Redesigning a nanobody against a Flavobacteriia thioesterase

The starting design is a nanobody that lays its CDR3 loop across a helix and a strand of its target, a thioesterase superfamily protein from Flavobacteriia. All structures and binding outcomes here are computed predictions, not measurements.

Target sequence: MIDTKLPVFEKKRTVTASEIDDLNHVNNVVYVQWAADVASEHWQTVGTPEMLENYGWIMLKHCIEYKKAAVLGDEILLRTQVGRATNVRYQRFIEIYNASSMDLLAKTTSDWCAIDKTGKPVKISQEIRDLFETL

Starting nanobody: QVQLVESGGGLVRPGGSLRLSCAASGSSISGYNMGWYRQAPGKQRELVARISIGGTTDYADSVKGRFTISRDNAKNAVYLQMNSLKPEDTAVYYCNAYVSLFRIWDYWGQGTQVTVSS

Structure prediction before any mutation:
């Protein structure tokens, strides 16, 4: 659950025609893509050049709840925040809203494993934890 | 895996234009989201433009209407057309390729210098 007393990364985007199914609603798989994209973009924003060149993340678990449909042309607000970290894993929360109505469209919880250039799990440094948990 | 090499930087007067190119090798860019970032001396690296696998673009507010990102998957290249250049556009420009679905990883070029000066 996102706690608005802590740092939250936000992104807006507009629904495009390629994202719509034949019932004129956003395809459920598209919500998963949006969630993955905003997680990547948060990392790009907070990570140092050295971190971005040498480390990344593998999704180990993704749970998504679909609340309301979105349609072509809707403005979407994505909000994301990290949760608890273990030695090599970070929890992430994402909420997806219609930006005009602030209706919740979907929400996710995911677990990500930190990896190095070879794809091996690595310890999440305190420096990385500090970057996600402070503005 | 994917290697990125930027070109097309240089010295240009205010109001001028430059076209940056990013040549990719080692992998096809068709599977990557692509972007341009810039870093001025003493400043953090900042987003300039992104273009998704599907061709959806996103621009920093400071460059909207002046810069255009495009991709040519057949030539394995990404471009940044920069028009109406201003002194504040002076920076090293970096090409970026990234994936996000199931794996988050970023690939970066070495950068090309753009200098906007009288």
């Amino acid at each position: 659950m996102i706690d608005t007393k802590l740092p939250v990364f936000e992104k807006k985007r507009t629904v495009t025609a390629s994202e719509i199914d034949d019932l004129n609603h956003v395809n459920n798989v598209v919500y998963v893509q949006w969630a993955a994209d905003v997680a990547s973009e948060h990392w790009q924003t907070v990570g140092t050049p050295e971190m971005l060149e040498n480390y990344g993340w593998i999704m180990l678990k993704h749970c998504i709840e679909y609340k309301k449909a979105a349609v072509l042309g809707d403005e979407i607000l994505l909000r994301t925040q990290v949760g608890r970290a273990t030695n090599v894993r970070y929890q992430r929360f994402i909420e997806i809203y219609n930006a005009s109505s602030m209706d919740l469209l979907a929400k996710t919880t995911s677990d990500w494993c930190a990896i190095d250039k070879t794809g091996k799990p690595v310890k999440i440094s305190q420096e990385i934890r500090d970057l996600f948990e402070t503005l | 895996q994917v290697q990125l090499v930027e070109s097309g930087g240089g010295l240009v007067r205010p109001g001028g234009s430059l076209r940056l190119s990013c040549a990719a090798s080692g992998s096809s860019i068709s599977g990557y989201n692509m972007g341009w970032y810039r870093q001025a001396p003493g400043k953090q690296r900042e987003l300039v433009a992104r273009i998704s696998i599907g061709g959806t673009t996103d621009y920093a507010d400071s460059v909207k209407g002046r810069f255009t990102i495009s991709r040519d998957n057949a030539k394995n290249a990404v471009y940044l057309q920069m028009n109406s250049l201003k002194p504040e556009d002076t920076a090293v420009y970096y090409c970026n390729a990234y994936v996000s679905l199931f794996r988050i990883w970023d690939y970066w070029g070495q950068g090309t210098q753009v200098t906007v000066s009288s």

Residues are numbered sequentially along each chain, without an antibody scheme. In CDR3, F102 and I104 form backbone hydrogen bonds with target M59 and W57, while W105 rests on target N54 to G56 and I115 to K117. Nearby, binder Y37, R50 and D106 all hydrogen-bond to target Q44. Each mutant is built on, and compared with, the best design so far, called the template.

The T56→I mutant is predicted to bind about as well as the starting design. In CDR2, threonine only grazes target R13 and T16, whereas isoleucine rests against E19. A nonpolar contact with a charged residue presumably offers little, and the template stays.

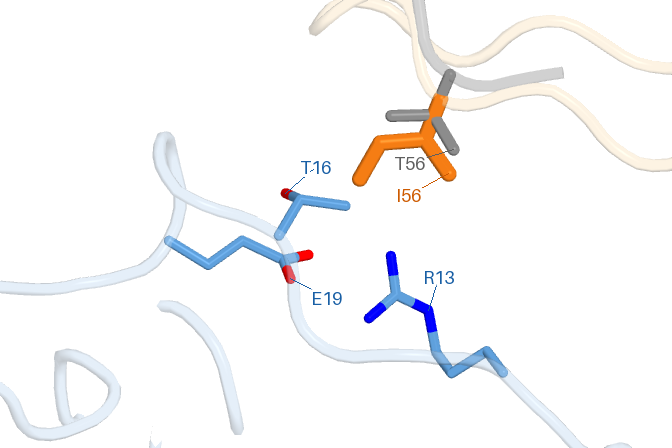
T56→I near target R13, T16 and E19, with the old side chain gray, the new one orange and target residues blue. Only one of the repeated predictions is pictured each time, with dashes for its possible hydrogen bonds; the text goes by what most predictions agree on, which may be fewer bonds.

The I104→R mutant is expected to bind far less tightly than the template. Isoleucine sits among target A39, S40, W43, W57 and W112, and with arginine the complex cannot be modelled reliably. This largely nonpolar pocket probably cannot accommodate a buried charge.

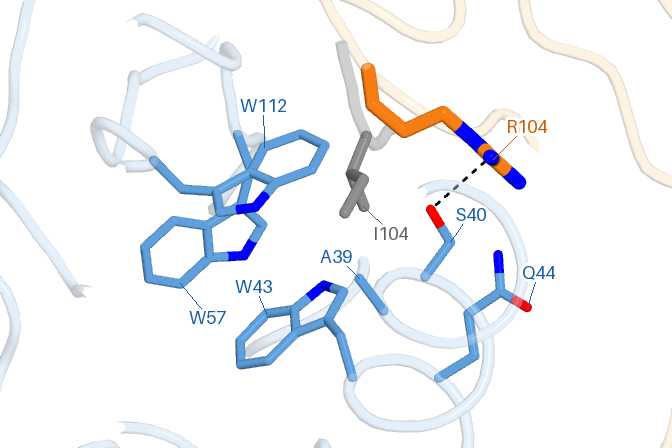
I104→R among target A39, S40, W43, W57 and W112.

S100→M makes the nanobody a far looser binder in the prediction. This CDR3 serine lies against target A36 and hydrogen-bonds to Q33 and D37. The mutant has no dependable pose, but methionine is a poor replacement for a hydroxyl and may be too long to fit against the helix.

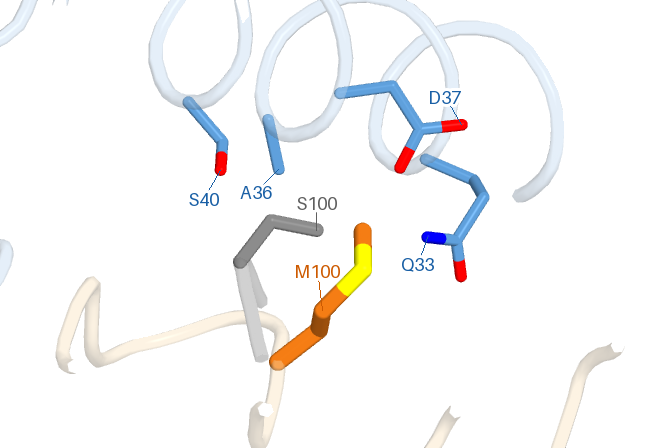
S100→M beside target Q33, A36, D37 and S40.

Carrying F102→P, the nanobody is predicted to bind better, and this mutant becomes the template. Proline gives up phenylalanine's packing against target M59 but keeps the backbone hydrogen bond. Binder L101 gains contact with target Q33 and A36, and binder Y98 with target E41. Proline's ring restricts the backbone, which may hold CDR3 in a shape that suits the site.

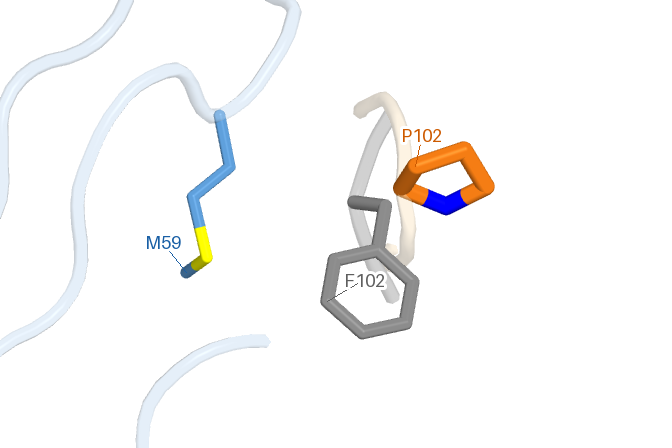
F102→P beside target M59.

The S100→T mutant binds better in the model and is carried forward. In this template, serine touches target A36 and hydrogen-bonds to D37. Threonine keeps both contacts, bonds to Q33 as well, and packs against D37 and S40. It plausibly fills a small space while retaining the hydroxyl. Elsewhere, binder D58 gains a salt bridge to target K11, and binder Y98 loses contacts with target S40 and E41.

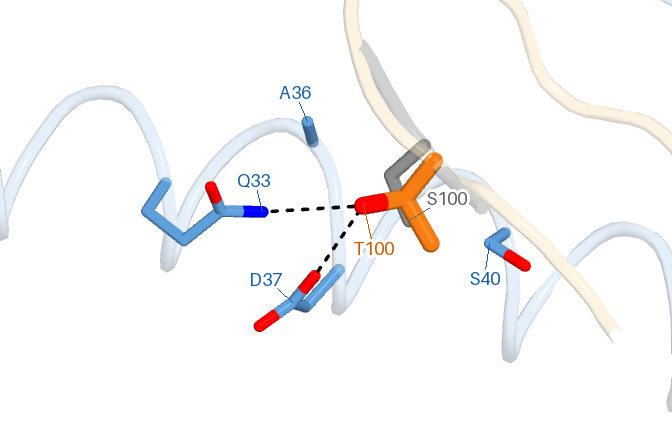
S100→T beside target Q33, A36, D37 and S40.

The T56→I/R103→I/I104→M mutant is expected to match the template and is set aside. I56 brushes target R13 and T16, where threonine had no stable contact. I103 keeps arginine's contact with target I58 but loses I115, and M104 adds target W43 to the pocket contacts. Binder T100 stops packing against target D37, so small gains and losses may cancel.

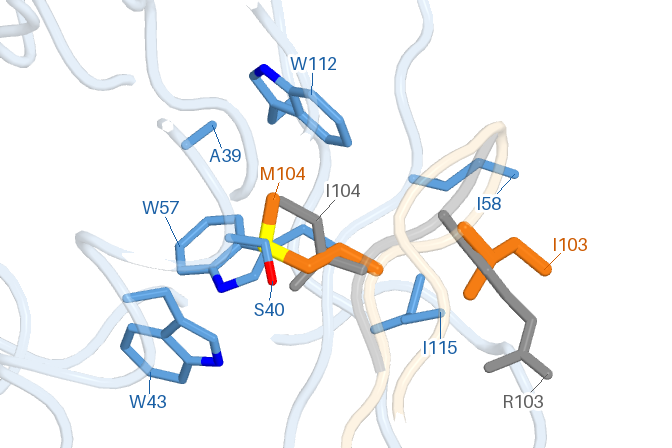
R103→I/I104→M with target W43, W57, I58, W112 and I115.

T56→I alone, on the current template, leaves predicted binding neither tighter nor looser. Isoleucine now reaches target T16, and binder Y37 packs against target Q44. Position 56 seems too peripheral for an added contact to matter.

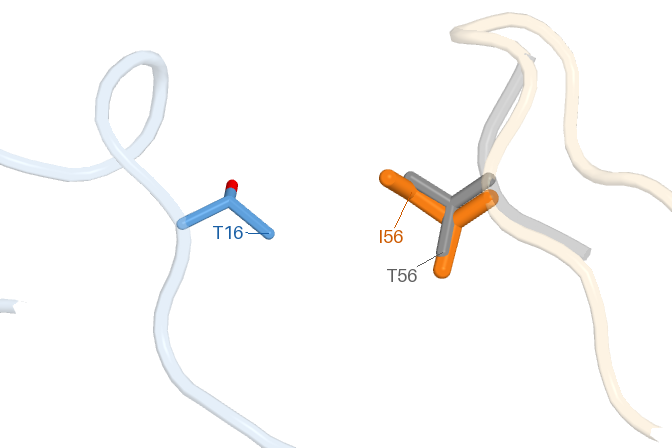
T56→I beside target T16.

Carrying R50→N in CDR2, the nanobody is computed to bind like the template, which stays. Arginine forms a salt bridge with target E41 and a hydrogen bond with target Q44, but also lies near the positive K11. Asparagine makes no lasting contact, so relief from repulsion may offset the lost attractions.

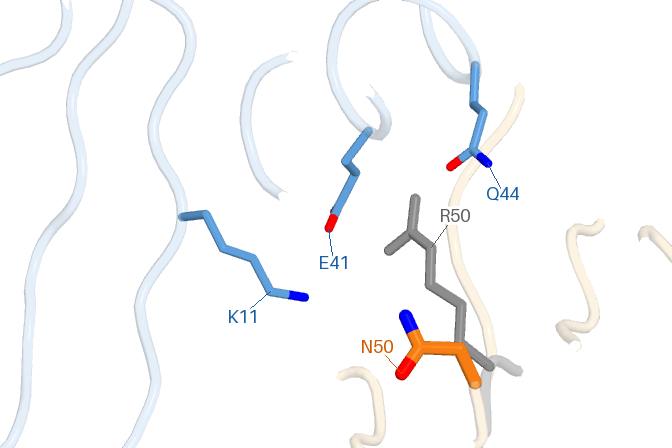
R50→N near target K11, E41 and Q44.

The R50→N/R103→I/I104→M mutant is predicted to bind better and becomes the template. As before, N50 withdraws from the target, I103 touches I58 but not I115, and M104 reaches W43. In the framework, L47 gains contact with target E41, as do Y37 and W108 with target Q44. Binder R45 lets go of target P49, and binder T100 of target D37. These substitutions brought no gain in earlier mutants, so the benefit may come from combining them, perhaps by reseating the framework against the helix.

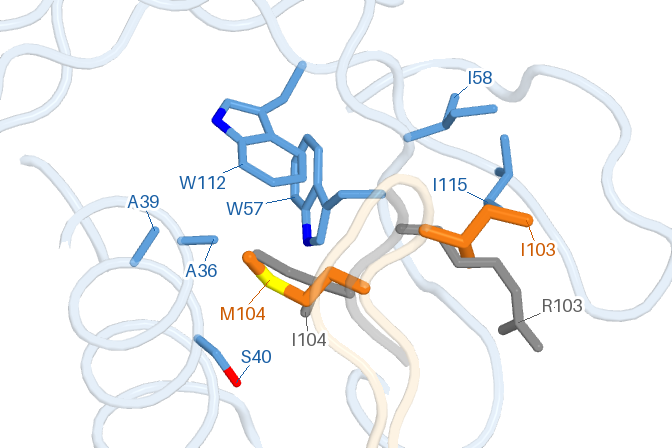
R103→I/I104→M with target A39, S40, W57, I58, W112 and I115.

The T100→N mutant is expected to bind as well as the template. Threonine here touches target A36 and bonds to Q33, and asparagine adds hydrogen bonds to D37, S40 and the A36 backbone. These may only repay the cost of stripping water from the amide, and threonine stays.

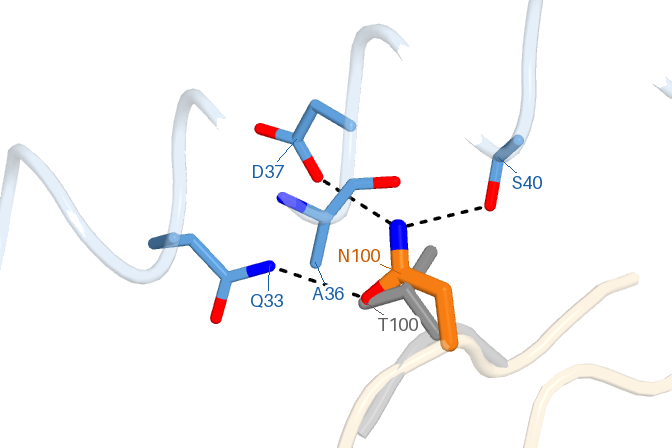
T100→N beside target Q33, A36, D37 and S40.

W105→Q makes the nanobody a much looser binder in the model. Tryptophan spans target N54, Y55, G56, I115, D116 and K117, while the mutant cannot be placed with confidence. Glutamine probably lacks the broad, flat surface needed to cover both stretches of chain.

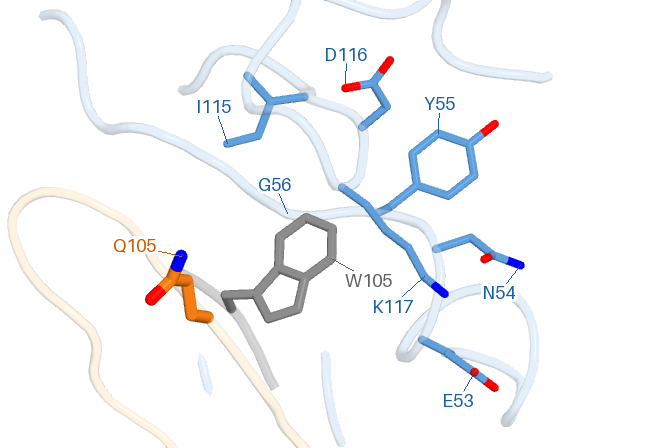
W105→Q with target E53 to G56 and I115 to K117.

Carrying D58→E/T100→F/L101→R, the nanobody is predicted to bind far worse. In the template, D58 pairs with target K11, T100 and L101 both meet target Q33 and A36, and L101 also touches target M59. No trustworthy complex emerges for the mutant. Bulk at 100 or charge at 101 could be responsible, but the three effects cannot be separated.

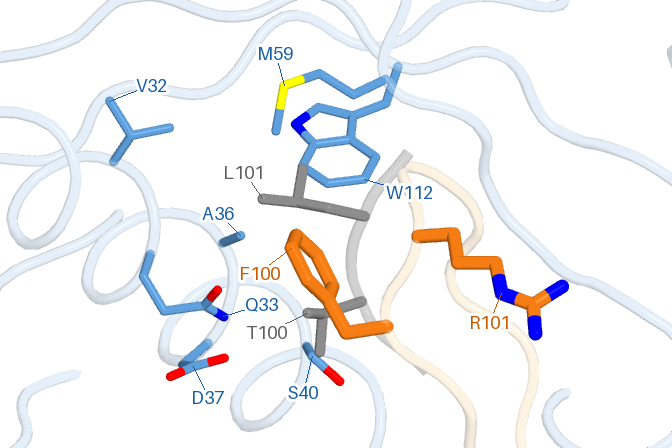
T100→F/L101→R with target Q33, A36, D37 and M59.

The N96→I mutant binds about equally in the prediction and is not kept. At the base of CDR3, isoleucine turns a glancing contact with target Q44 into packing, and binder R45 gains a hydrogen bond to the target T45 backbone. Extra packing on an already well-engaged glutamine apparently adds little.

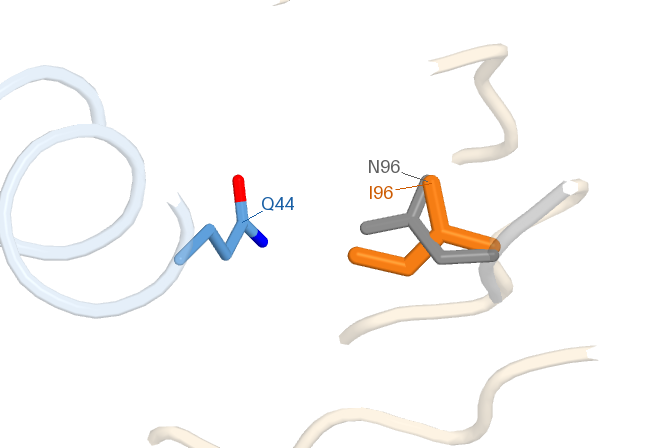
N96→I beside target Q44.

The Y98→H mutant is expected to bind less tightly than the template. This CDR3 tyrosine only skims target S40 and Q44, whereas histidine hydrogen-bonds to the latter. The contacts do not explain the loss.

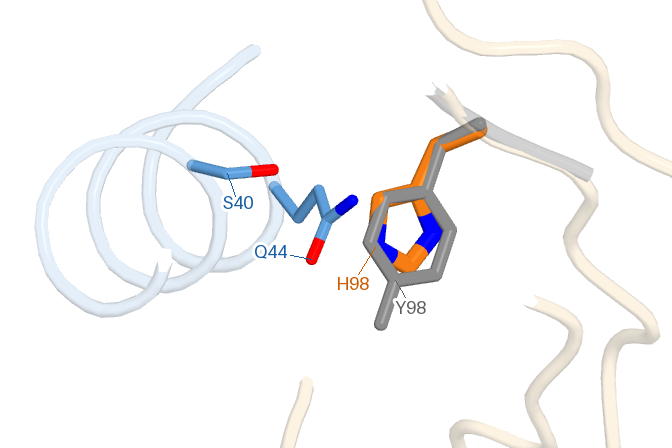
Y98→H near target S40 and Q44.

P102→T makes predicted binding far looser. The backbone hydrogen bond to target M59 survives and binder T100 gains contact with target S40, but binder L101 no longer packs against M59. This fits the idea that proline helps position its neighbors.

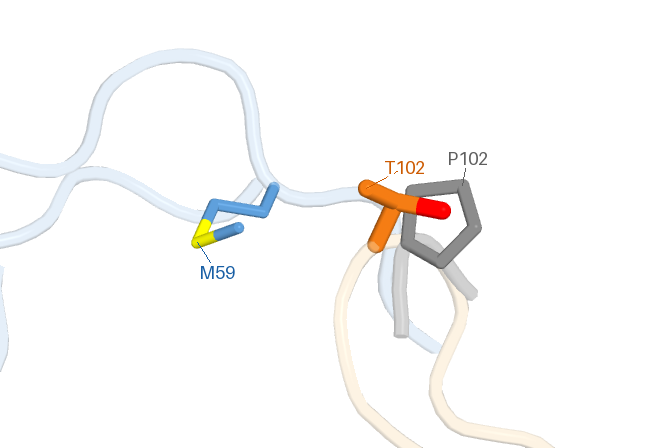
P102→T beside target M59.

Carrying P102→A, the nanobody is also computed to bind far worse. Again the backbone bond persists while binder L101 loses target M59. In addition, I103 loses target I58 and W105 loses target N54. Alanine is unlikely to crowd anything, so the missing ring constraint is the more plausible cause.

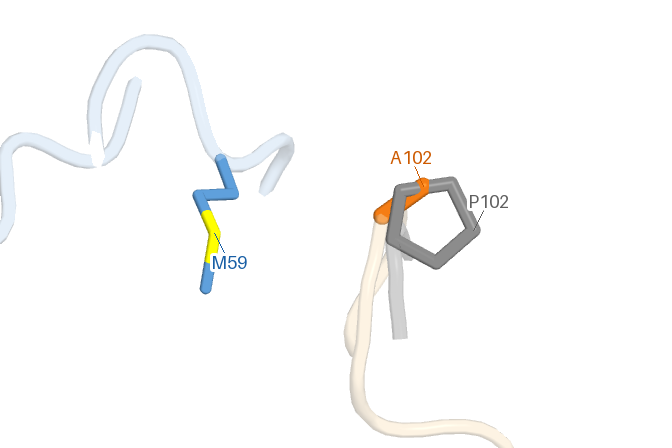
P102→A beside target M59.

The M104→I mutant is predicted to bind about equally, and methionine stays. Isoleucine keeps the backbone bond and all the pocket contacts except target W43. Binder T100 regains target D37 and S40, while binder L47 loses target E41. Either hydrophobic residue seems to serve, so methionine alone is unlikely to explain the earlier gain.

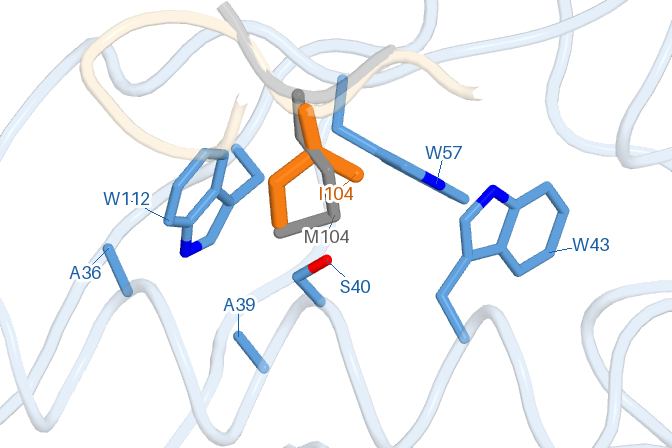
M104→I among target A39, S40, W43, W57 and W112.

The best design carries R50→N/S100→T/F102→P/R103→I/I104→M. Its interface is modelled with confidence, and it is predicted to bind far better than the starting nanobody.

Final sequence: QVQLVESGGGLVRPGGSLRLSCAASGSSISGYNMGWYRQAPGKQRELVANISIGGTTDYADSVKGRFTISRDNAKNAVYLQMNSLKPEDTAVYYCNAYVTLPIMWDYWGQGTQVTVSS

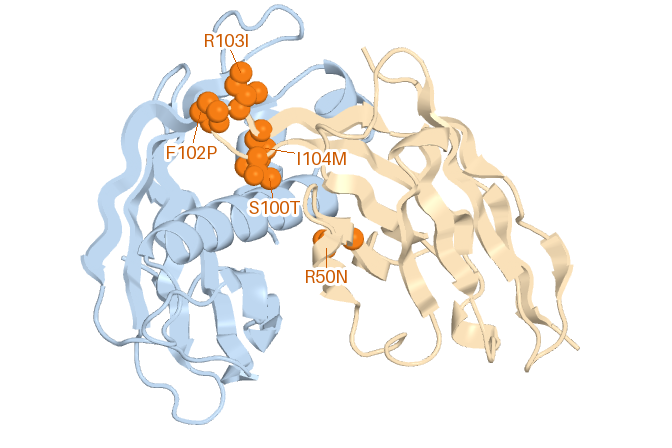
The final complex, with the target pale blue, the binder pale orange and side chains that differ from the start as orange spheres.

Against this target, the predictions favor a CDR3 that pairs its backbone with target W57 and M59 and presents two anchors: methionine or isoleucine at 104 in the tryptophan-lined pocket, and tryptophan at 105 across the adjoining surface. They favor proline at 102, probably for loop shape, a compact polar residue such as threonine or asparagine at 100, and tyrosine over histidine at 98. Binder Y37, D106 and W108 support this core around target Q44. Replacing the arginines at 50 and 103 with asparagine and isoleucine appears useful only in combination, while isoleucine at 56 or 96 adds no clear benefit. The changes to avoid are a positive charge at 104, a bulky side chain at 100, threonine or alanine at 102, and loss of the large aromatic ring at 105.